Side-chain edits to a helical minibinder against an avian ephrin receptor-like protein

The surface covered by the binder was made mostly of loops, with a short helical stretch beside them. It offered a tyrosine, a methionine, a leucine and alanines for packing, and glutamine, asparagine and backbone groups for hydrogen bonds. It belonged to a tyrosine-protein kinase ephrin type A/B receptor-like domain-containing protein from Neognathae birds.

The target sequence, possibly a single domain, was: MVCPAGYYCLPGTKAGNEYPCPVGTYSNRTGLRNPRECLPCPGGTFCASAGLVSPSGPCLPGYYCTLKARVPNPANDATGGLCPAGHYCPAGSNEPQPCPSGMFLPQSGMAYHNACLPCPGGKFCQGEGLMSVSGV

The starting binder, with 72 residues and two helices, was: NKIIRILKRIIEILENIHNRLARIKIRLEKKAKNSKRPKKYLRIIRKIKKIMYKIGMTIERLKKIVKKLEAA

Predicted complex (target, then binder):
């Protein structure tokens, strides 16, 4: 029997469900022979369970997931984090999106570009990704 | 296309609502951190997170529909 998708089969495996691809990974192919052949959960997605044939879903709005994320809302670790100030992160973000020049955003955890605030009159906002105005 | 324009308008409205809920959530998180009795704030925060999740999923569904209509 061919090793099922979502699993790998070491030599001597008796049952196809003996060795699931670990959390943070998945496999959409059959016939895997070792855990290194399990695919890492791609950026913008998370893999919450072992034995997945596809990612669990997109990362939450207001967060980003880089690689091998296990949760949709990473706690600022190697797999992602809260969207930083000056940036917004729609659902499924693999990296924060900067607010454009002329705008700023003091809050973290914002999801959509219209959270970016225009630079108020009498001040200027030079550069992308600003959490505060540049000057007067 | 009139349908595409309507859907994009709905998406923008939902995005604005999500951003406003996120700001309310941030204010409540600050109140919960500074409160000796944070339980009611945490309960409201949990409800806001659920609503924001549903809005976020709706936005993504609508964006997929718009993308399909634009490709047709």
């Amino acid at each position: 029997m061919v090793c099922p998708a979502g699993y790998y089969c070491l030599p001597g495996t008796k049952a196809g469900n003996e060795y699931p691809c670990p959390v943070g990974t998945y496999s959409n192919r059959t016939g895997l022979r070792n855990p290194r052949e399990c695919l890492p959960c791609p950026g913008g997605t998370f893999c919450a369970s072992a034995g997945l044939v596809s990612p669990s879903g997109p990362c939450l709005p207001g967060y980003y997931c880089t690689l091998k994320a296990r949760v949709p809302n990473p706690a600022n670790d190697a797999t992602g984090g809260l969207c930083p100030a000056g940036h917004y992160c729609p659902a499924g973000s693999n990296e924060p999106q900067p607010c454009p020049s002329g705008m700023f955003l003091p809050q973290s955890g914002m999801a959509y570009h219209n959270a970016c605030l225009p630079c108020p009159g009498g001040k200027f906002c030079q550069g992308e990704g600003l959490m505060s105005v540049s000057g007067v | 296309n009139k349908i595409i324009r309507i859907l994009k308008r709905i998406i923008e409205i939902l995005e604005n609502i999500h951003n406003r809920l996120a700001r309310i959530k941030i204010r409540l998180e600050k109140k919960a951190k500074n409160s000796k009795r944070p339980k009611k704030y945490l309960r409201i925060i949990r409800k806001i997170k659920k609503i924001m999740y549903k809005i976020g999923m709706t936005i993504e569904r609508l964006k997929k529909i718009v993308k399909k209509l634009e490709a047709a």

All structures and effects described here are a model's predictions, plausible but never measured. Each candidate was made from, and compared with, the best design so far, called the parent.

The first candidate, H18R/Y53F/I59M/K63A, was far less likely to bind, by the model. In the parent, His18 on the first helix and Ile59 on the second rested against target Tyr112, which Lys63 grazed, while Tyr53 met target Leu60. The edited binder could not be placed with confidence. Disturbing several neighbours of Tyr112 may have been responsible, but no edit was isolated.

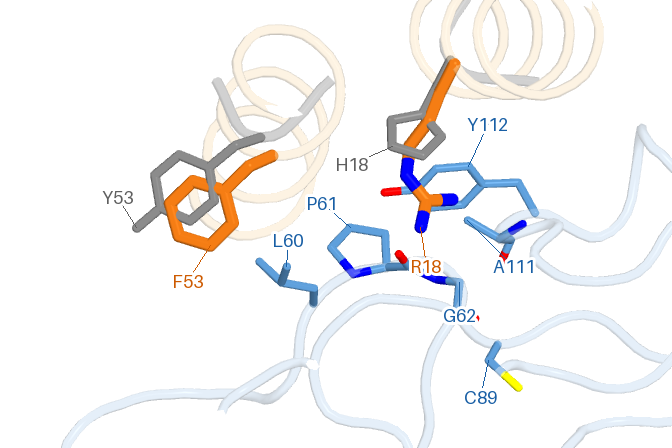
H18R and Y53F laid onto the parent's pose near target Leu60 and Tyr112, with old side chains gray, new ones orange and target residues blue. The close-ups each come from a single predicted structure, whose polar contacts are dashed; the discussion ignores those that don't recur across predictions.

R23K alone made predicted binding much less likely. From the first helix, Arg23 had lain against target Gln107 and Met110 and hydrogen-bonded to Gln107 and the backbone of Ala115. Lysine kept the charge but gave no reliable pose, suggesting that arginine's broad, flat end mattered more than its charge.

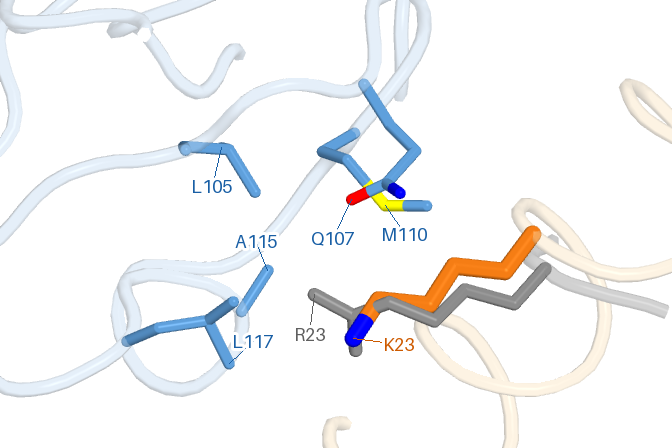
R23K beside target Gln107, Met110 and Ala115.

The model also judged N19F/A22N/R23S far less likely to bind. Binder Asn19 had hydrogen-bonded to target Asn114 and the Tyr112 backbone while touching Met110 and Ala115, and binder Ala22 had also met Met110. With these and Arg23 replaced, the middle of the first helix lost its original polar groups, and no dependable pose remained.

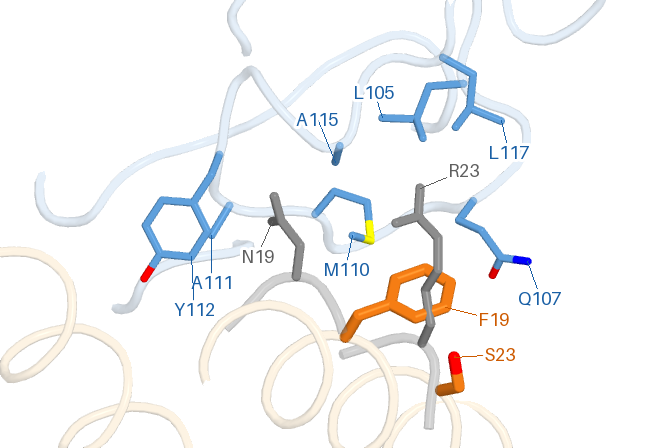
N19F and R23S with target Gln107, Met110, Tyr112 and Ala115.

I59V left the modelled chance of binding about the same, and the parent was kept. Valine, one carbon smaller and similarly branched, still reached target Tyr112, so the extra carbon seemed dispensable.

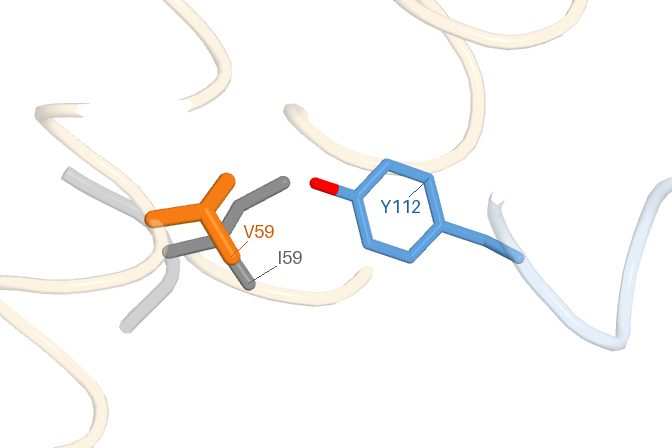
I59V next to target Tyr112.

With E12D/N19D/R23K/I26L, binding became far less likely in the model. Along the first helix, Glu12 had only brushed target Asn114, and Ile26 had leaned on target Gln107. The candidate found no settled placement. It included R23K, already damaging alone, so it said little about the other edits.

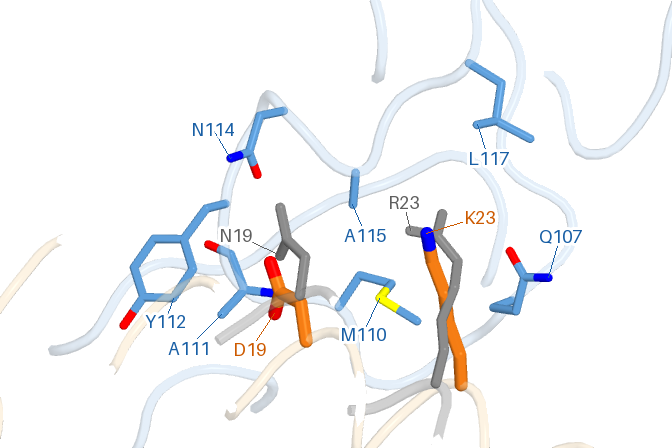
N19D and R23K near target Gln107, Met110 and Asn114.

N19S/R23K/Y53W/K54A was likewise predicted to be much less likely to bind. It shortened binder residue 19, enlarged the ring facing target Leu60 and trimmed binder Lys54, which had no lasting contact. R23K could again have been enough to explain the uncertain pose.

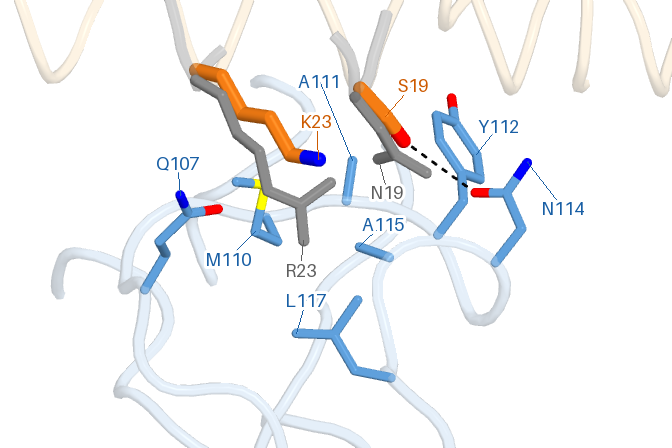
N19S and R23K near target Met110, Asn114 and Ala115.

The single edit I59F sharply lowered the computed likelihood of binding. Isoleucine and valine had both fitted against target Tyr112, whereas phenylalanine left the complex poorly defined. A rigid ring was probably harder to accommodate there than a compact, branched side chain.

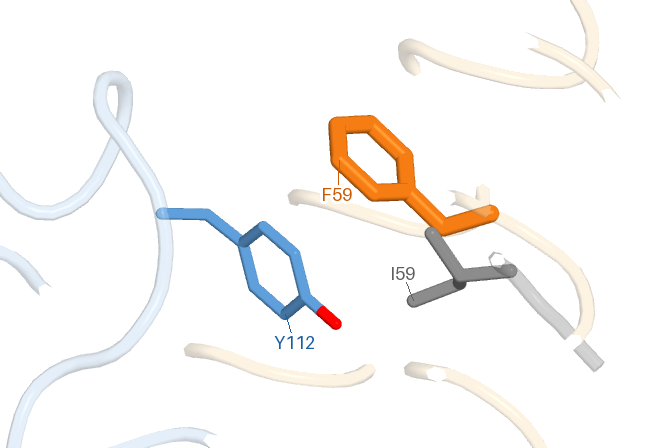
I59F beside target Tyr112.

H18Y/N19F/R23K came out far less likely to bind, by the model. It put larger rings on the first helix where His18 and Asn19 had met target Tyr112, and no trustworthy pose emerged. Crowding was possible, but could not be separated from the effect of R23K.

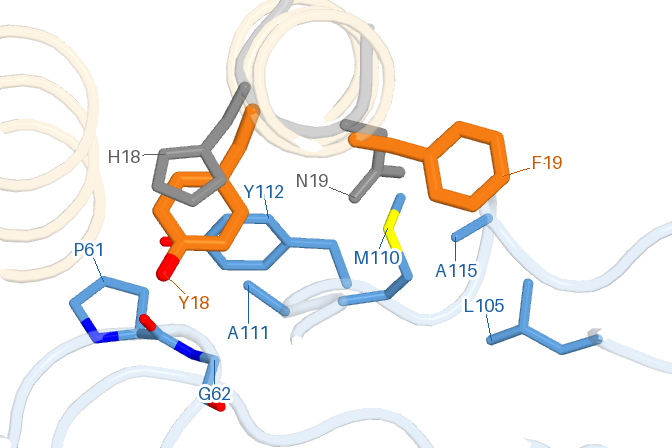
N19F and H18Y laid onto the parent's pose, with target Pro61, Met110 and Tyr112.

For A22L/I26Q/I59V, the model found binding much less likely. Binder Ala22 and Ile26 had made nonpolar contacts with target Met110 and Gln107, respectively, and the candidate could not be positioned reliably. Since I59V alone was neutral, suspicion fell on the added bulk at 22 or the polarity at 26.

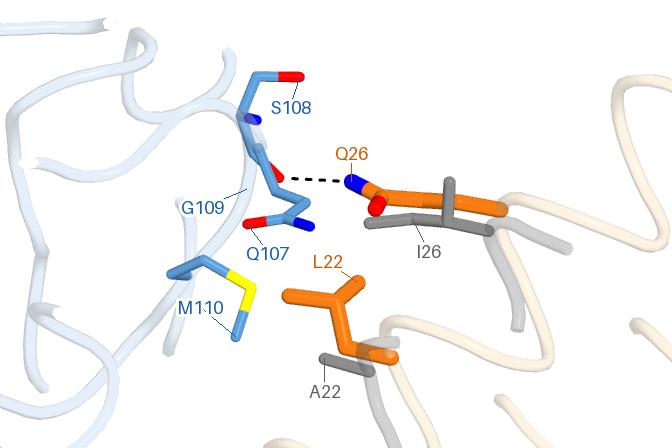
A22L and I26Q along target Gln107 to Met110.

E15H made the design far less likely to bind in the prediction. Glu15, on the binder's first helix, had lain against target Tyr112, and histidine yielded no convincing pose. The site may have needed glutamate's flexible stem or its negative charge.

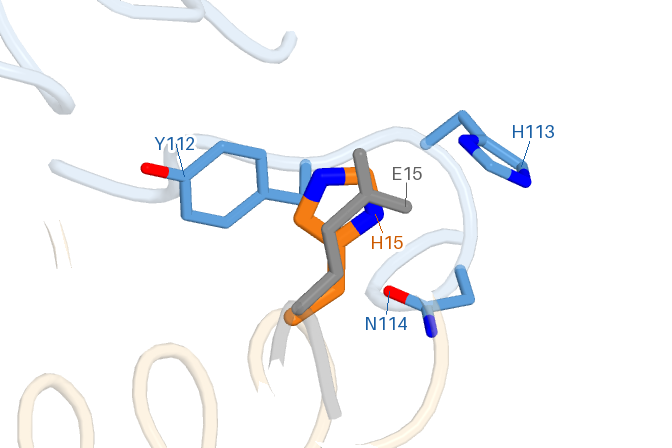
E15H with target Tyr112, His113 and Asn114.

After S35G, predicted binding was about as likely as before, and the edit was not kept. Neither serine nor glycine, in the loop between the binder's helices, made a persistent contact with the target.

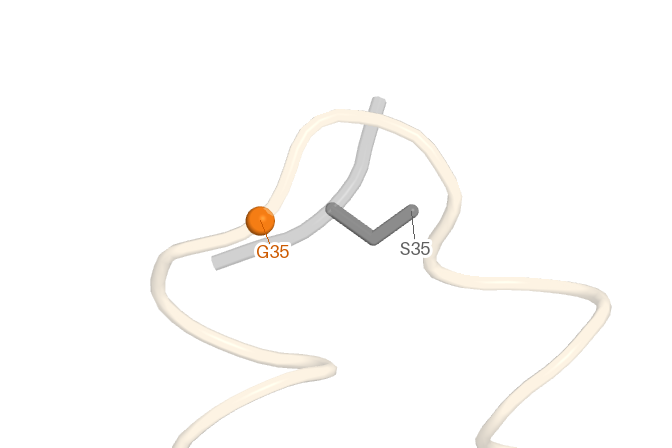
S35G, with no target residue near enough to draw.

N19M was much less likely to bind, according to the model. Methionine could not supply the hydrogen bonds that Asn19 had made to target Asn114 and the Tyr112 backbone, and the pose became uncertain. A longer, nonpolar side chain apparently suited this partly polar spot poorly.

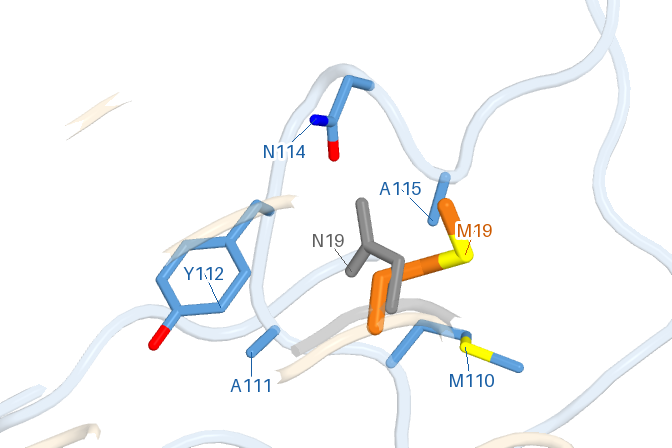
N19M among target Met110, Tyr112, Asn114 and Ala115.

N19T was more likely to bind, according to the model, and became the parent. Threonine kept the hydrogen bond to target Asn114 and the contact with Ala115, but gave up Met110 and the Tyr112 backbone. Binder Arg23 also stopped packing against target Gln107, though their hydrogen bond remained. These losses did not explain the gain, but the contrast with methionine suggested a preference for a small side chain able to bond to Asn114.

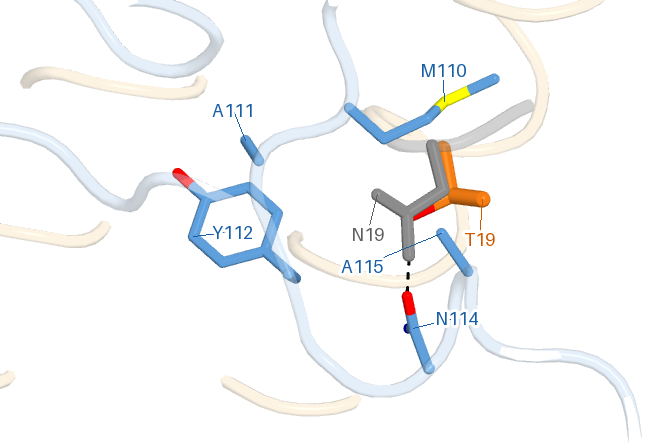
N19T among target Met110, Tyr112, Asn114 and Ala115.

Adding R23F/E60W/K63R raised the modelled likelihood of binding, and all three edits were carried forward. Phe23 gave up arginine's hydrogen bonds and lay against target Met110 and Ala115, consistent with a preference for a flat group there. On the second helix, Trp60 kept glutamate's contact with target Ala91 and also reached Pro58, while Arg63 met target Pro90. Binder Thr19 and Met57 gained packing against target Asn114 and Pro58, respectively. Aromatic rings pair well with methionine and proline, so wider nonpolar coverage may have helped, though no edit could take sole credit.

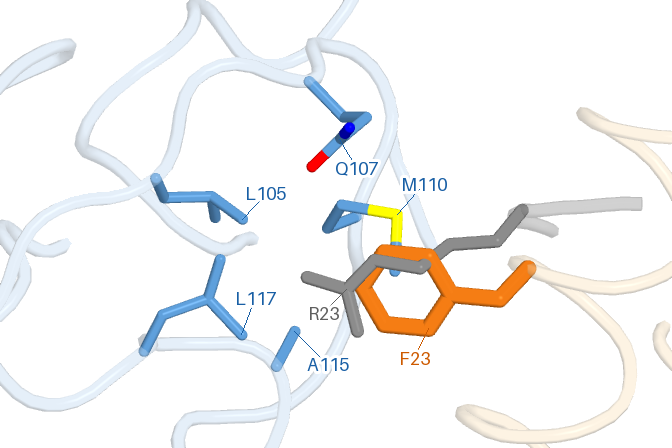
R23F with target Leu105, Gln107, Met110 and Ala115.

H18W/M57V/I59F was less likely to bind than this parent, by the model. Trp18 reached beyond target Tyr112 to Pro61, Met110 and Ala111, and Phe59 added target Pro90. However, Val57 lost methionine's hold on target Pro58 and Pro61, and binder Phe23 and Arg63 slipped off target Ala115 and Pro90, respectively. The new contacts seemed not to repay the lost ones.

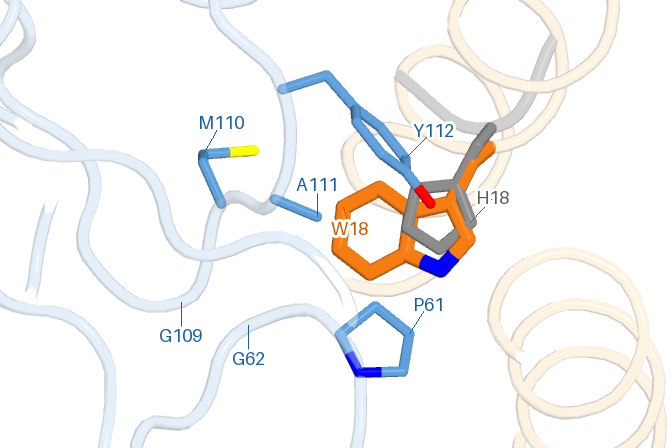
H18W with target Pro61, Met110, Ala111 and Tyr112.

With A22N/I48L/K54I/I59V, the model rated binding more likely, making this the new parent. Asn22 kept alanine's contact with target Met110 and added a hydrogen bond to the backbone of Gly109, although binder Asn16 lost its bond to target Asn114. On the second helix, Val59 still met target Tyr112, and residues 48 and 54 had no regular contact before or after. Loops often leave backbone groups free to pair with an amide, so the new bond was a plausible cause, but A22N was never tested alone.

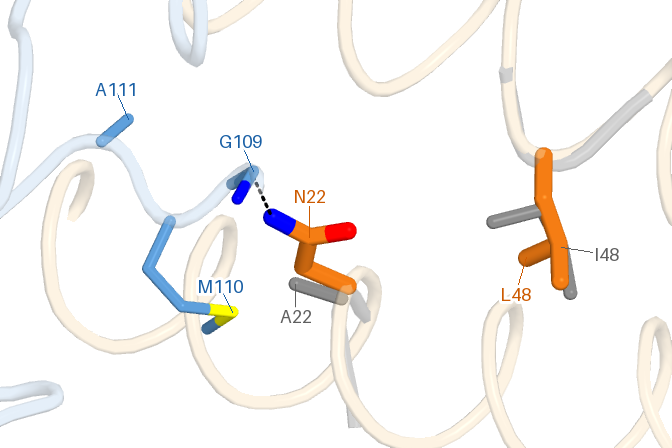
A22N and I48L, with target Gly109, Met110 and Ala111.

P38R made no appreciable difference to the predicted chance of binding and was set aside. This position, early in the binder's second helix, did not steadily engage the target with either side chain.

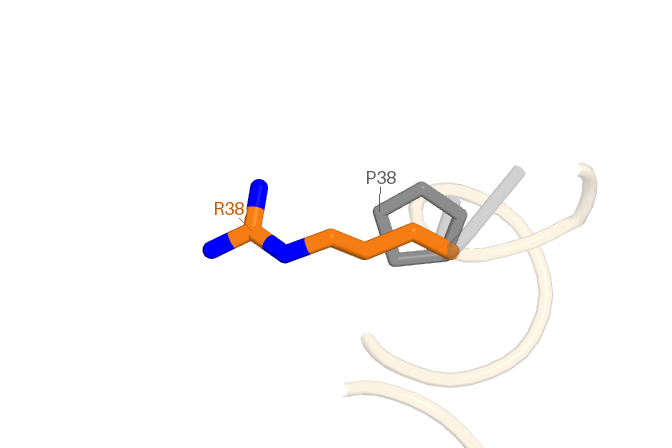
P38R, with no target residue near enough to draw.

E15W/N16Y/N22W/G56M left the binder far less likely to bind, by the model. Binder Glu15 had touched target Tyr112 and made a backbone hydrogen bond with Asn114, and Asn22 had bonded to target Gly109. Binder Asn16 had only skimmed target Asn114, as Gly56 on the second helix had skimmed target Pro61, Ala91 and Tyr112. Every edit added bulk near the interface, so crowding may explain why no firm pose was found.

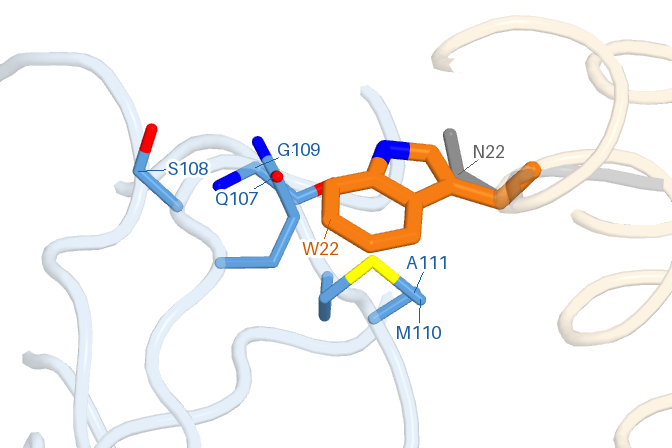
N22W laid onto the parent's pose, beside target Gln107 to Ala111.

N34S/K50I/Y53F/R63K was predicted to be about as likely to bind as the parent, which stayed. Binder positions 34 and 50, one on each helix, remained without stable contacts, and residue 63 only grazed target Pro90 and Tyr112 as either arginine or lysine. Phe53 met target Leu60 as tyrosine had, suggesting that the hydroxyl contributed little.

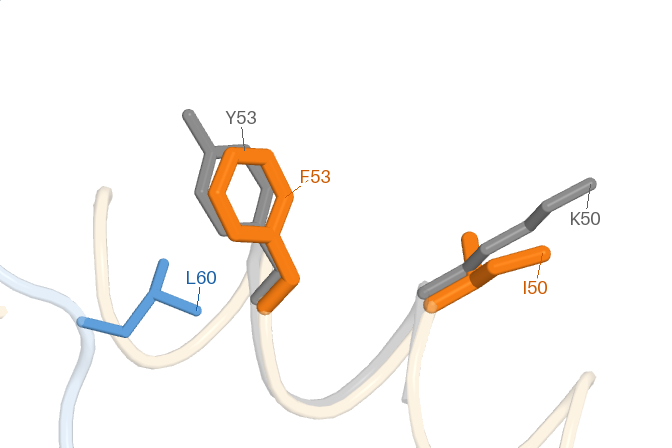
Y53F and K50I, with target Leu60.

The best design overall carried N19T/A22N/R23F/I48L/K54I/I59V/E60W/K63R. By the model, it was far more likely to bind than the start, and its interface was confidently predicted. Its sequence was: NKIIRILKRIIEILENIHTRLNFIKIRLEKKAKNSKRPKKYLRIIRKLKKIMYIIGMTVWRLRKIVKKLEAA

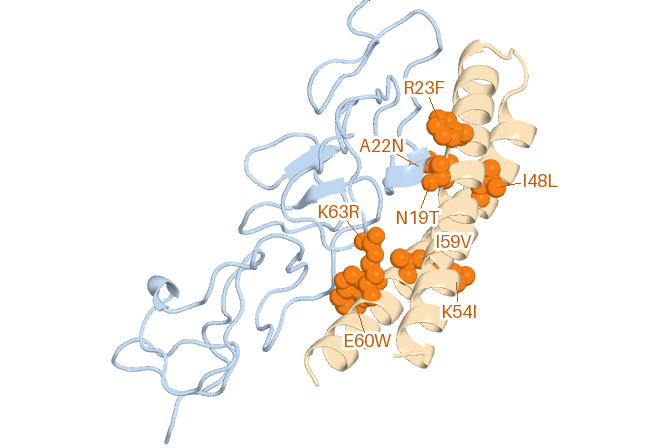
The whole final complex, with the target pale blue, the binder pale orange and side chains that differ from the start as orange spheres.

The predictions favored a first helix that followed the target from Gln107 to Ala115. Binder Glu15 and His18 lay against target Tyr112, a small polar threonine at 19 bonded to target Asn114, and an asparagine at 22 reached the target's Gly109 backbone. A flat phenylalanine at 23 covered target Gln107, Met110 and Ala115, with binder Ile26 also meeting Gln107. On the second helix, they favored an aromatic ring at 53 for target Leu60, methionine at 57 and tryptophan at 60 around target Pro58, and valine or isoleucine at 59 for target Tyr112. Several of these preferences rested only on grouped edits.

The clearest things to avoid, by the model, were histidine at binder position 15, methionine at 19, lysine at 23 and phenylalanine at 59. Adding several bulky side chains around target Met110 and Tyr112 also fared poorly, while single edits away from the interface changed little.